# Fitting a minibinder to L-xylulose reductase

The surface this binder covers on an arthropod L-xylulose reductase is an exposed strand flanked by largely nonpolar helix faces, with charged loops at the rim. The 70-residue minibinder lays its own strand alongside the target's and sets its first and third helices on either side.

Target sequence, possibly one domain of the protein: MKARGKGGSIVNLSSVAGMIGIKDHLVYGATKAALDNMTKVWALELGPHNIRVNSVNPTVTLTEMGEVGWSDPAVRDPWLAQHPLRRFCQPHDVAHTVLYLLSDKSDMITGAILPIDGGLTCV

Starting binder: MTIKEAVREQLKEAEVLKERLGVPVNFIVRDDDTGEVFYGSDSDDDFAKLSPEQQAIVQAVRRLGARLLR

Computed backbone of the complex, before any changes:
Amino acid sequence: MKARGKGGSIVNLSSVAGMIGIKDHLVYGATKAALDNMTKVWALELGPHNIRVNSVNPTVTLTEMGEVGWSDPAVRDPWLAQHPLRRFCQPHDVAHTVLYLLSDKSDMITGAILPIDGGLTCV
Amino acid sequence: MTIKEAVREQLKEAEVLKERLGVPVNFIVRDDDTGEVFYGSDSDDDFAKLSPEQQAIVQAVRRLGARLLR
């Protein structure tokens, strides 16, 4: 039997748009929903190789260059109000969770579809 | 199978979605054999295809990961 690698971790960059319907995100949301199901299948198939596969599903993530359709207060403010924490992600909010899922502290986590969304999708 | 081989196969399997739907599939990988953390491939060209939000997330992982992975 050939020696197996030590494995690893894959974190797919998904979105809340794959979990709930969001205006003007038809194709984007469909792709992210498909990615989340692919995450589950890959986790199943790659687990025997010690490879974990998870998705993170952020809400709006604010960037310095962030023209993501949410900069208009008339659009942004009603959407923001639907978040229990009343704020969008910063890049580090997502990065901390990604690093956790990449680390050995999450060795029993595979196939997870994990919202990082200030509670948006739980209500 | 190695994680790099798995990543290459995932990219092939995902290519149909990208070609049909126009939305790239993006991921961040840790290779436990080497400790390397990378975006889906070793190519900076793949990074340029990410949305600004996803670029910012990958950059944050790289910066924070360099400080935390010892």
């Amino acid at each position: 039997m050939k020696a197996r690698g030590k494995g690893g971790s894959i974190v797919n960059l998904s979105s809340v748009a794959g979990m709930i319907g969001i205006k003007d995100h038809l194709v984007y949301g469909a792709t992210k929903a498909a990615l989340d199901n692919m995450t589950k299948v890959w986790a199943l198939e790659l687990g025997p190789h010690n490879i974990r596969v998870n998705s993170v599903n952020p809400t709006v993530t604010l960037t310095e260059m962030g023209e993501v359709g949410w900069s208009d207060p008339a659009v942004r403010d009603p959407w923001l109000a639907q978040h229990p924490l009343r704020r969008f992600c910063q890049p580090h909010d997502v990065a901390h969770t990604v690093l956790y899922l990449l680390s050995d502290k999450s060795d029993m986590i595979t196939g997870a579809i994990l919202p990082i969304d200030g509670g948006l999708t739980c209500v | 199978m190695t994680i790099k081989e798995a990543v290459r196969e995932q990219l092939k399997e995902a290519e149909v979605l990208k070609e049909r739907l126009g939305v790239p599939v993006n991921f961040i990988v840790r290779d436990d054999d080497t400790g390397e953390v990378f975006y889906g491939s070793d190519s900076d060209d793949d990074f340029a295809k990410l949305s600004p939000e996803q670029q910012a997330i990958v950059q944050a992982v790289r910066r924070l990961g360099a400080r935390l992975l010892r």

All structures here are predicted, and each verdict on binding is computed from them rather than measured. Each candidate is built on and compared with the working design, the best one so far. Target residues are always labelled as such; the others belong to the binder.

## The rim and the flanking helices

Loop residue Asp32 lies against target Gly7 and Gly8, while Leu64 in the third helix touches target His92 and His96. Does changing Asp32 to Arg and Leu64 to Phe make the association less stable?

Result: No, it is predicted to become more stable, and both replacements enter the working design. Arg32 keeps a backbone hydrogen bond to target Gly7 and forms salt bridges with target Asp104 and Asp107; Arg30 now pairs with target Asp104 too. Phe64 touches the same histidines. Matching the acidic patch is the likelier explanation, though neither replacement is tested alone.

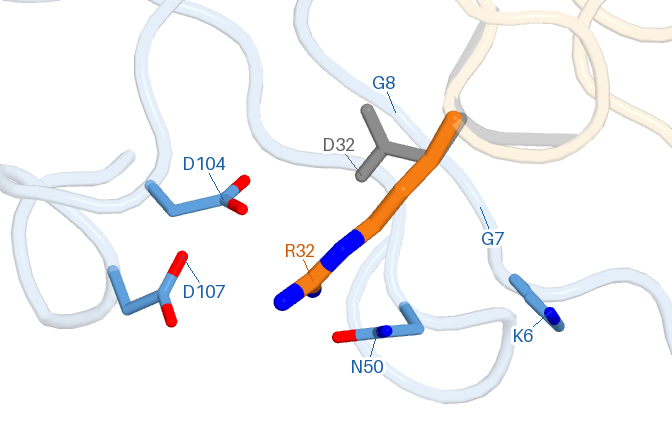
Asp32 to Arg, with the old side chain gray, the new one orange, and target residues including Lys6, Gly7, Asp104 and Asp107 blue. These views use one predicted model apiece and draw its polar contacts as dashes; the text counts only contacts that most of the models share.

Met1 touches target His49 and hydrogen-bonds to it through the backbone, while Glu13 in the first helix hydrogen-bonds to target Trp42. What happens to binding with Met1 to Ala and Glu13 to Met?

Result: Predicted binding stays put, as does the working design. Ala1 has no steady contact, while Met13 rests against target Met38 and Trp42. The loss and gain may cancel.

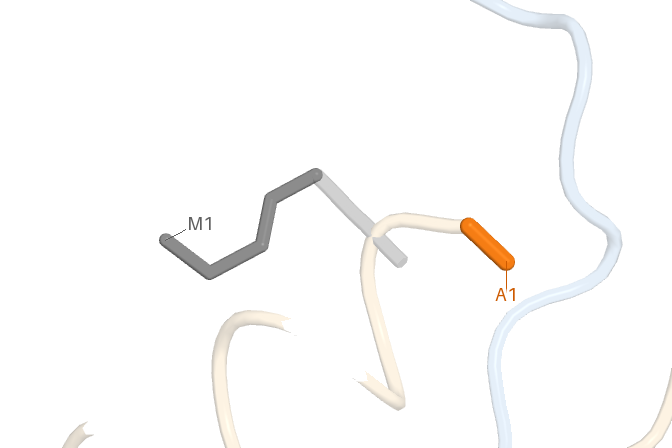
Met1 to Ala, with the old binder overlaid on the new pose and no target residue near enough to draw.

Ala60, in the third helix, touches target Pro91. How would binding shift if the binder took on Ala60 to Leu?

Result: It is not expected to shift, and the candidate is set aside. Leucine also reaches target His92 and Ala95, but Phe64 and Leu68 lose contacts further along the helix, possibly offsetting the gain.

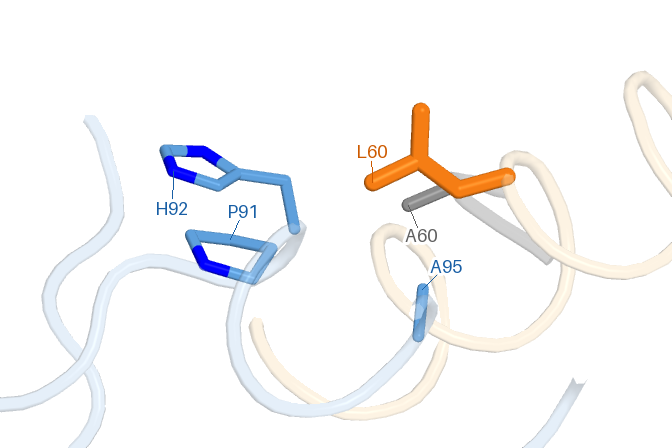
Ala60 to Leu beside target Pro91, His92 and Ala95.

In the first helix, Glu9 has no steady partner and Leu17 touches target Thr31 and Met38. Would Glu9 to Tyr with Leu17 to Ala be worth keeping?

Result: Yes, predicted binding improves, and both are carried forward. Tyr9 hydrogen-bonds to target Glu45, and Ala17 still touches target Met38. Target Trp42 gains contact with Val25 but loses its bond to Glu13. Engaging an idle position may help, although the two effects cannot be separated.

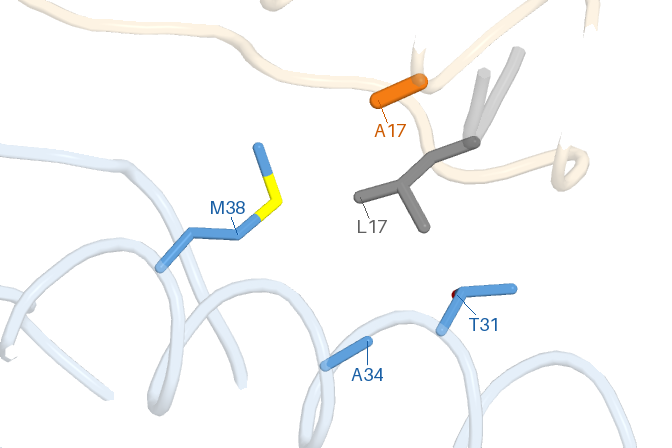
Leu17 to Ala beside target Thr31, Ala34 and Met38.

## The third helix, the strand and its loop

Val61, in the third helix, nestles among target Ala95, Val98 and Leu99. Does Val61 to Ala make the association less stable?

Result: Yes, the modelled association is less stable, so valine stays. Alanine only grazes target Ala95 and Leu99, and is probably too small to cover this nonpolar patch.

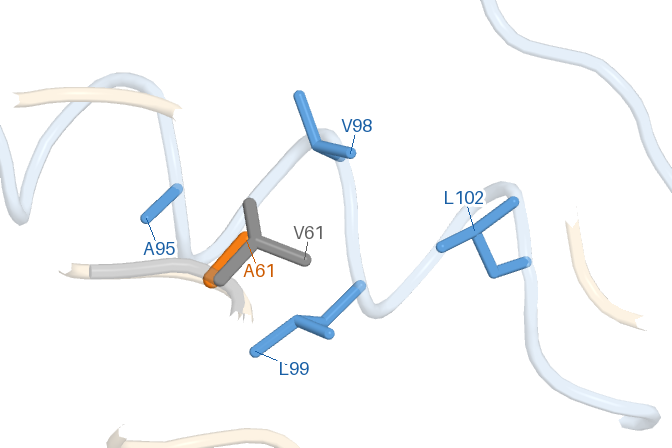
Val61 to Ala facing target Ala95, Val98, Leu99 and Leu102.

Strand residue Arg30 pairs its backbone with target Ser9, touches target Leu102 and forms a salt bridge with target Asp104. Ile57, in the third helix, contacts target Thr61 and Val94. What happens with Arg30 to Glu and Ile57 to Val?

Result: Predicted binding decreases, and neither is kept. The backbone pairing survives, but target Asp104 loses its salt bridges to both positions 30 and 32, and Val57 touches only target Val94. Placing an acid near an acid plausibly hurts, and the shorter valine may add to the cost.

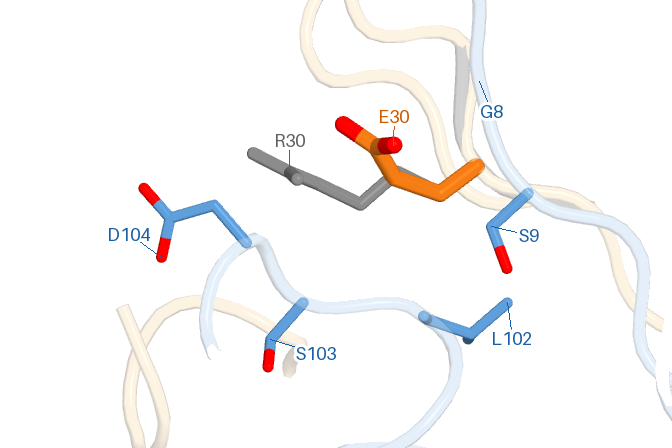
Arg30 to Glu near target Ser9, Leu102 and Asp104.

Ala6, in the first helix, sits against target Leu46, and Ile57 against target Thr61 and Val94. How would binding shift with Ala6 to His and Ile57 to Leu?

Result: It is predicted to weaken greatly, so both are dropped. His6 contacts target Leu46, His49 and Ile51, while Met1 loses target His49 and Ile3 loses target Ile10. Leu57 now meets target Leu13, Val94 and Ala95. The bulky histidine may displace its neighbours, but leucine's different branching could also matter.

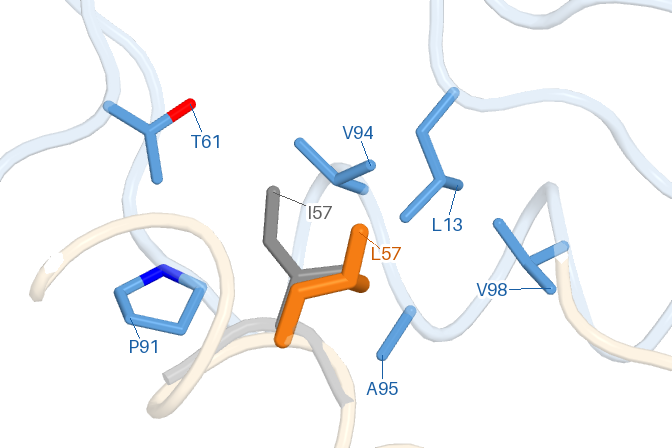
Ile57 to Leu among target Leu13, Thr61, Val94 and Ala95.

On the strand, Phe27 lies against target Ile10 and Asn12, and Arg30 has its salt bridge to target Asp104. Would Phe27 to Trp with Arg30 to Tyr be worth adopting?

Result: No, computed binding declines sharply, and the working design stands. Trp27 keeps the same partners, and Tyr30 retains target Ser9 and Leu102, but both salt bridges to target Asp104 vanish. The lost charge, an oversized ring at position 27, or both could be responsible.

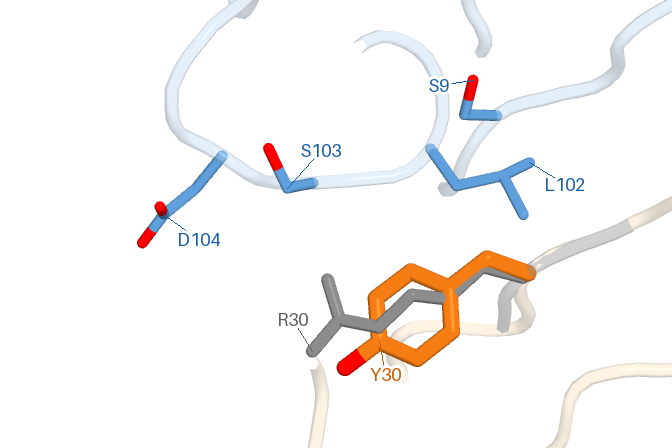
Arg30 to Tyr beside target Ser9, Leu102, Ser103 and Asp104.

Arg32 pairs with target Asp104 and Asp107, while Ala56 in the third helix touches target Pro91. Does changing Arg32 to Glu and Ala56 to Ile destabilize the association?

Result: Yes, predicted stability falls, and neither is retained. Glu32 keeps the backbone bond to target Gly7, but the salt bridges disappear, including that of Arg30. Ile56 adds contacts with target Thr63 and Met65. The charge reversal is the likelier cause, though it is not isolated.

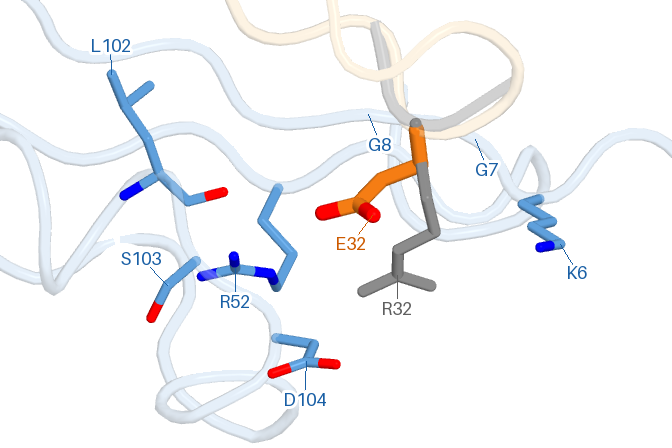
Arg32 to Glu near target Lys6, Gly7, Gly8 and Asp104.

Ala17 touches target Met38, and Arg32 reaches target Asp104 and Asp107. What happens to binding with Ala17 to Gly and Arg32 to Ser?

Result: Modelled binding decreases, so the candidate is discarded. Gly17 has no steady contact, and Ser32 keeps the backbone bond without the salt bridges. Either loss could matter, as could glycine's tendency to loosen a helix.

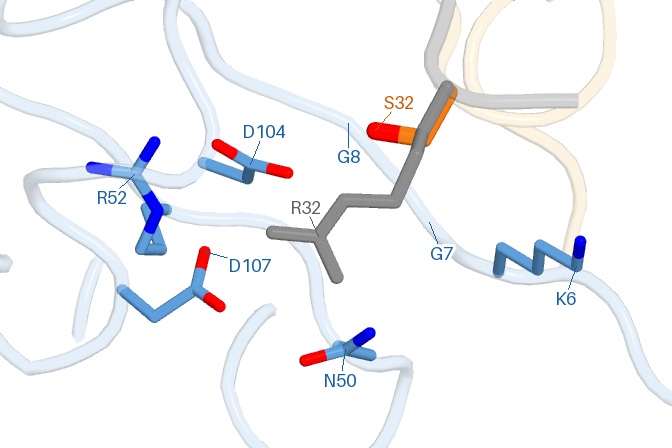
Arg32 to Ser near target Lys6, Gly7, Asp104 and Asp107.

## The nonpolar faces on either side of the strand

Gln10, in the first helix, touches target Ile10 and Trp42 and hydrogen-bonds to target Asn12. How would binding shift with Gln10 to Met?

Result: It is expected to strengthen, and Met10 joins the working design. Methionine gives up the hydrogen bond, keeps the other contacts and adds target Leu46. A flexible nonpolar chain seems to suit this greasy site better than an amide.

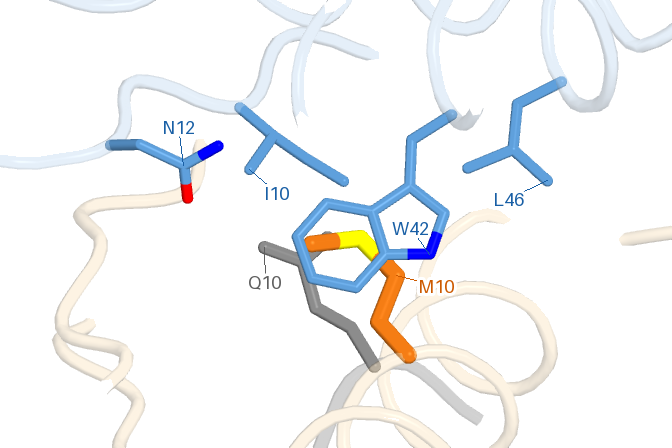
Gln10 to Met among target Ile10, Asn12, Trp42 and Leu46.

Along the third helix, Gln54 touches target Leu13, Ala60 target Pro91, and Leu68 target Leu99. Would Gln54 to Asp, Ala60 to Leu and Leu68 to Tyr be worth keeping together?

Result: Yes, predicted binding improves, and all three are carried forward. Asp54 stays on target Leu13, Leu60 spans target Pro91, His92 and Ala95, and Tyr68 has no steady partner. Across the interface, Tyr9, Val23 and Val25 gain contacts. Leu60 alone makes little difference in an earlier working design, so the contacts do not single out a cause.

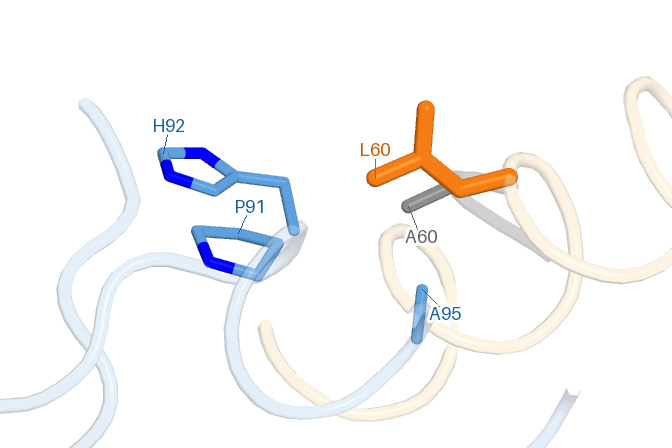
Ala60 to Leu facing target Pro91, His92 and Ala95.

Strand residue Ile28 shares a backbone hydrogen bond with target Val11. Does Ile28 to Val make the association less stable?

Result: No, computed stability is about the same, and isoleucine stays. Valine preserves the bond, probably because both branched side chains suit a strand and the bond itself needs only backbone atoms.

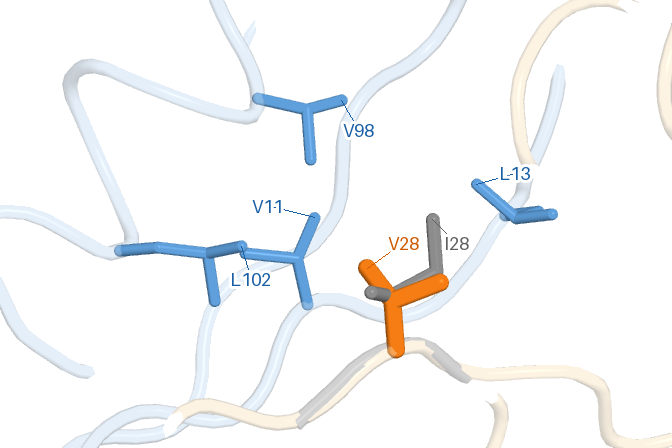
Ile28 to Val beside target Val11, Leu13, Val98 and Leu102.

Met10 lies among target Ile10, Trp42 and Leu46. What happens to binding with Met10 to Leu?

Result: Predicted binding decreases, so methionine remains. Leu10 misses target Leu46, and neighbouring Tyr9 no longer rests on target Trp42 and Leu46. Being nonpolar appears insufficient here; methionine's longer, unbranched shape probably matters too.

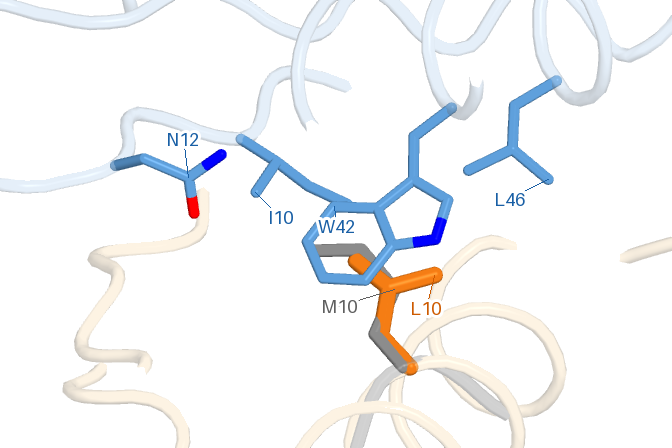
Met10 to Leu among target Ile10, Asn12, Trp42 and Leu46.

Loop residue Asp33 touches target Gly5 and Lys6, hydrogen-bonding to the latter's backbone, and Val61 covers target Ala95, Val98 and Leu99. How would binding shift with Asp33 to Asn and Val61 to Pro?

Result: It is predicted to weaken severely, and neither is adopted. Asn33 still touches target Lys6 but loses the hydrogen bond. Pro61 keeps valine's partners, yet proline lacks the backbone NH that a helix uses for hydrogen bonding. Helix strain is a plausible cause, perhaps compounded by the looser loop.

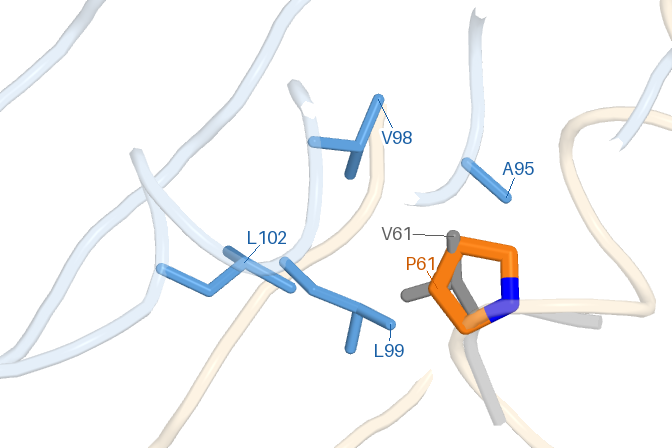
Val61 to Pro facing target Ala95, Val98, Leu99 and Leu102.

Leu69, at the end of the third helix, contacts target Leu99, Leu102 and Ser103. Would Leu69 to Phe be worth keeping?

Result: Not especially; modelled binding barely changes, and leucine stays. The ring meets the same residues, suggesting that there is room for extra bulk but little to gain from it.

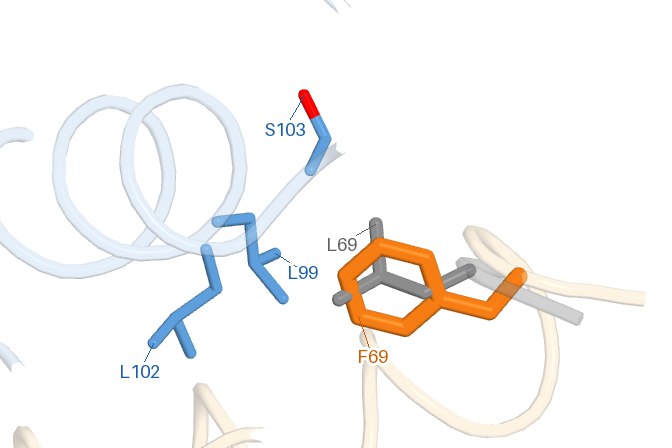
Leu69 to Phe beside target Leu99, Leu102 and Ser103.

Loop residue Val25 touches target Leu35, Met38 and Trp42; Phe27 touches target Ile10 and Asn12; and Ile57 now touches target Pro91 and Val94. Do Val25 to Ala, Phe27 to His and Ile57 to Val make the association less stable?

Result: Yes, it is predicted to be far less stable, and none is kept. Ala25 loses steady contact, His27 retains only target Ile10, and Val57 keeps its partners. Thinner nonpolar packing around the start of the strand is a likely reason, though no single replacement can be blamed.

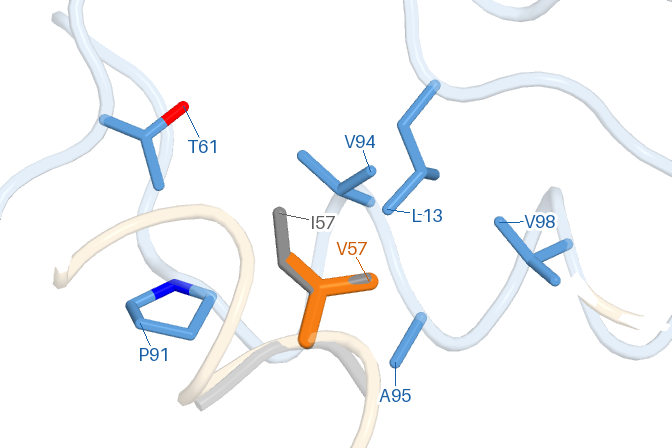
Ile57 to Val near target Leu13, Thr61, Pro91 and Val94.

Val61 still sits against target Ala95, Val98 and Leu99. What happens to binding with Val61 to Lys?

Result: Computed binding decreases steeply, and valine is retained. Lys61 finds no steady partner, and contacts rearrange as far away as Glu5, which loses its salt bridge to target Arg4. Burying a charge on a nonpolar patch is costly, so the binder probably shifts instead.

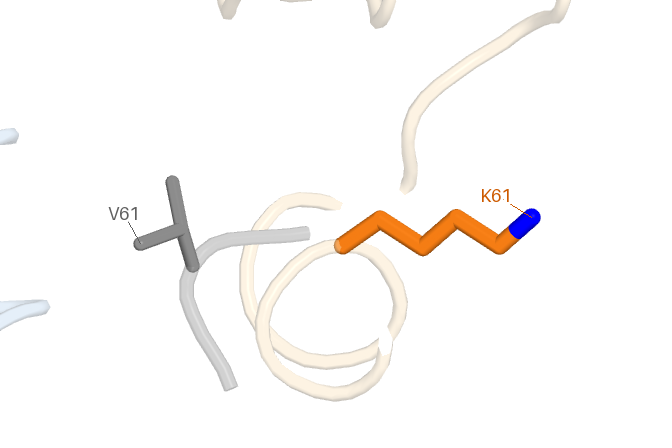
Val61 to Lys, with the old binder overlaid on the new pose and no target residue near enough to draw.

## The whole interface

The best design overall is the working design completed by Gln54 to Asp, Ala60 to Leu and Leu68 to Tyr. It also carries Glu9 to Tyr, Gln10 to Met, Leu17 to Ala, Asp32 to Arg and Leu64 to Phe. It is predicted to bind far better than the starting binder, and its interface is modelled with confidence.

Final binder: MTIKEAVRYMLKEAEVAKERLGVPVNFIVRDRDTGEVFYGSDSDDDFAKLSPEDQAIVQLVRRFGARYLR

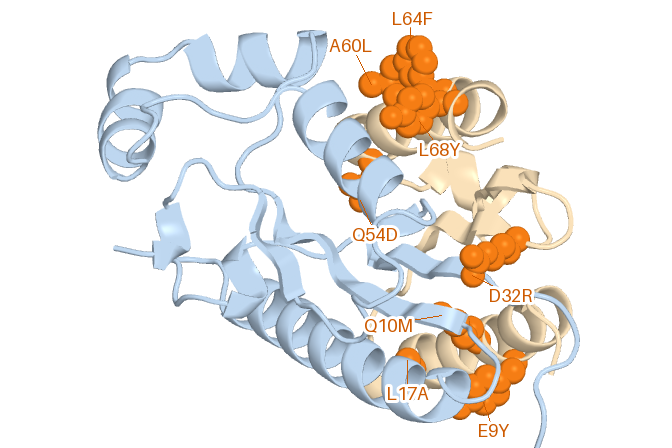
The whole final complex, with the target pale blue, the binder pale orange and the side chains that differ from the start as orange spheres.

The predictions favor a strand whose backbone at positions 26, 28 and 30 pairs with target Leu13, Val11 and Ser9. They also favor arginines at 30 and 32, facing the acidic patch of target Asp104 and Asp107. Every candidate that removes either arginine fares worse, though always alongside another replacement.

On the flanks, the favored side chains are nonpolar and closely fitted. The clearest cases are a long, flexible methionine at 10, against target Ile10, Trp42 and Leu46, and a valine at 61, against target Ala95, Val98 and Leu99. Combined replacements give less direct support to a small Ala6, a hydrogen-bonding Tyr9, and nonpolar Val25, Phe27 and Ile57. Positions 28 and 69 tolerate the similar side chains tried there.

The predictions disfavor acids beside the acidic patch, leucine at 10, and alanine, lysine or probably proline at 61. Nor do they reward added bulk reliably: a larger side chain can reach more of the target while its neighbours lose their hold.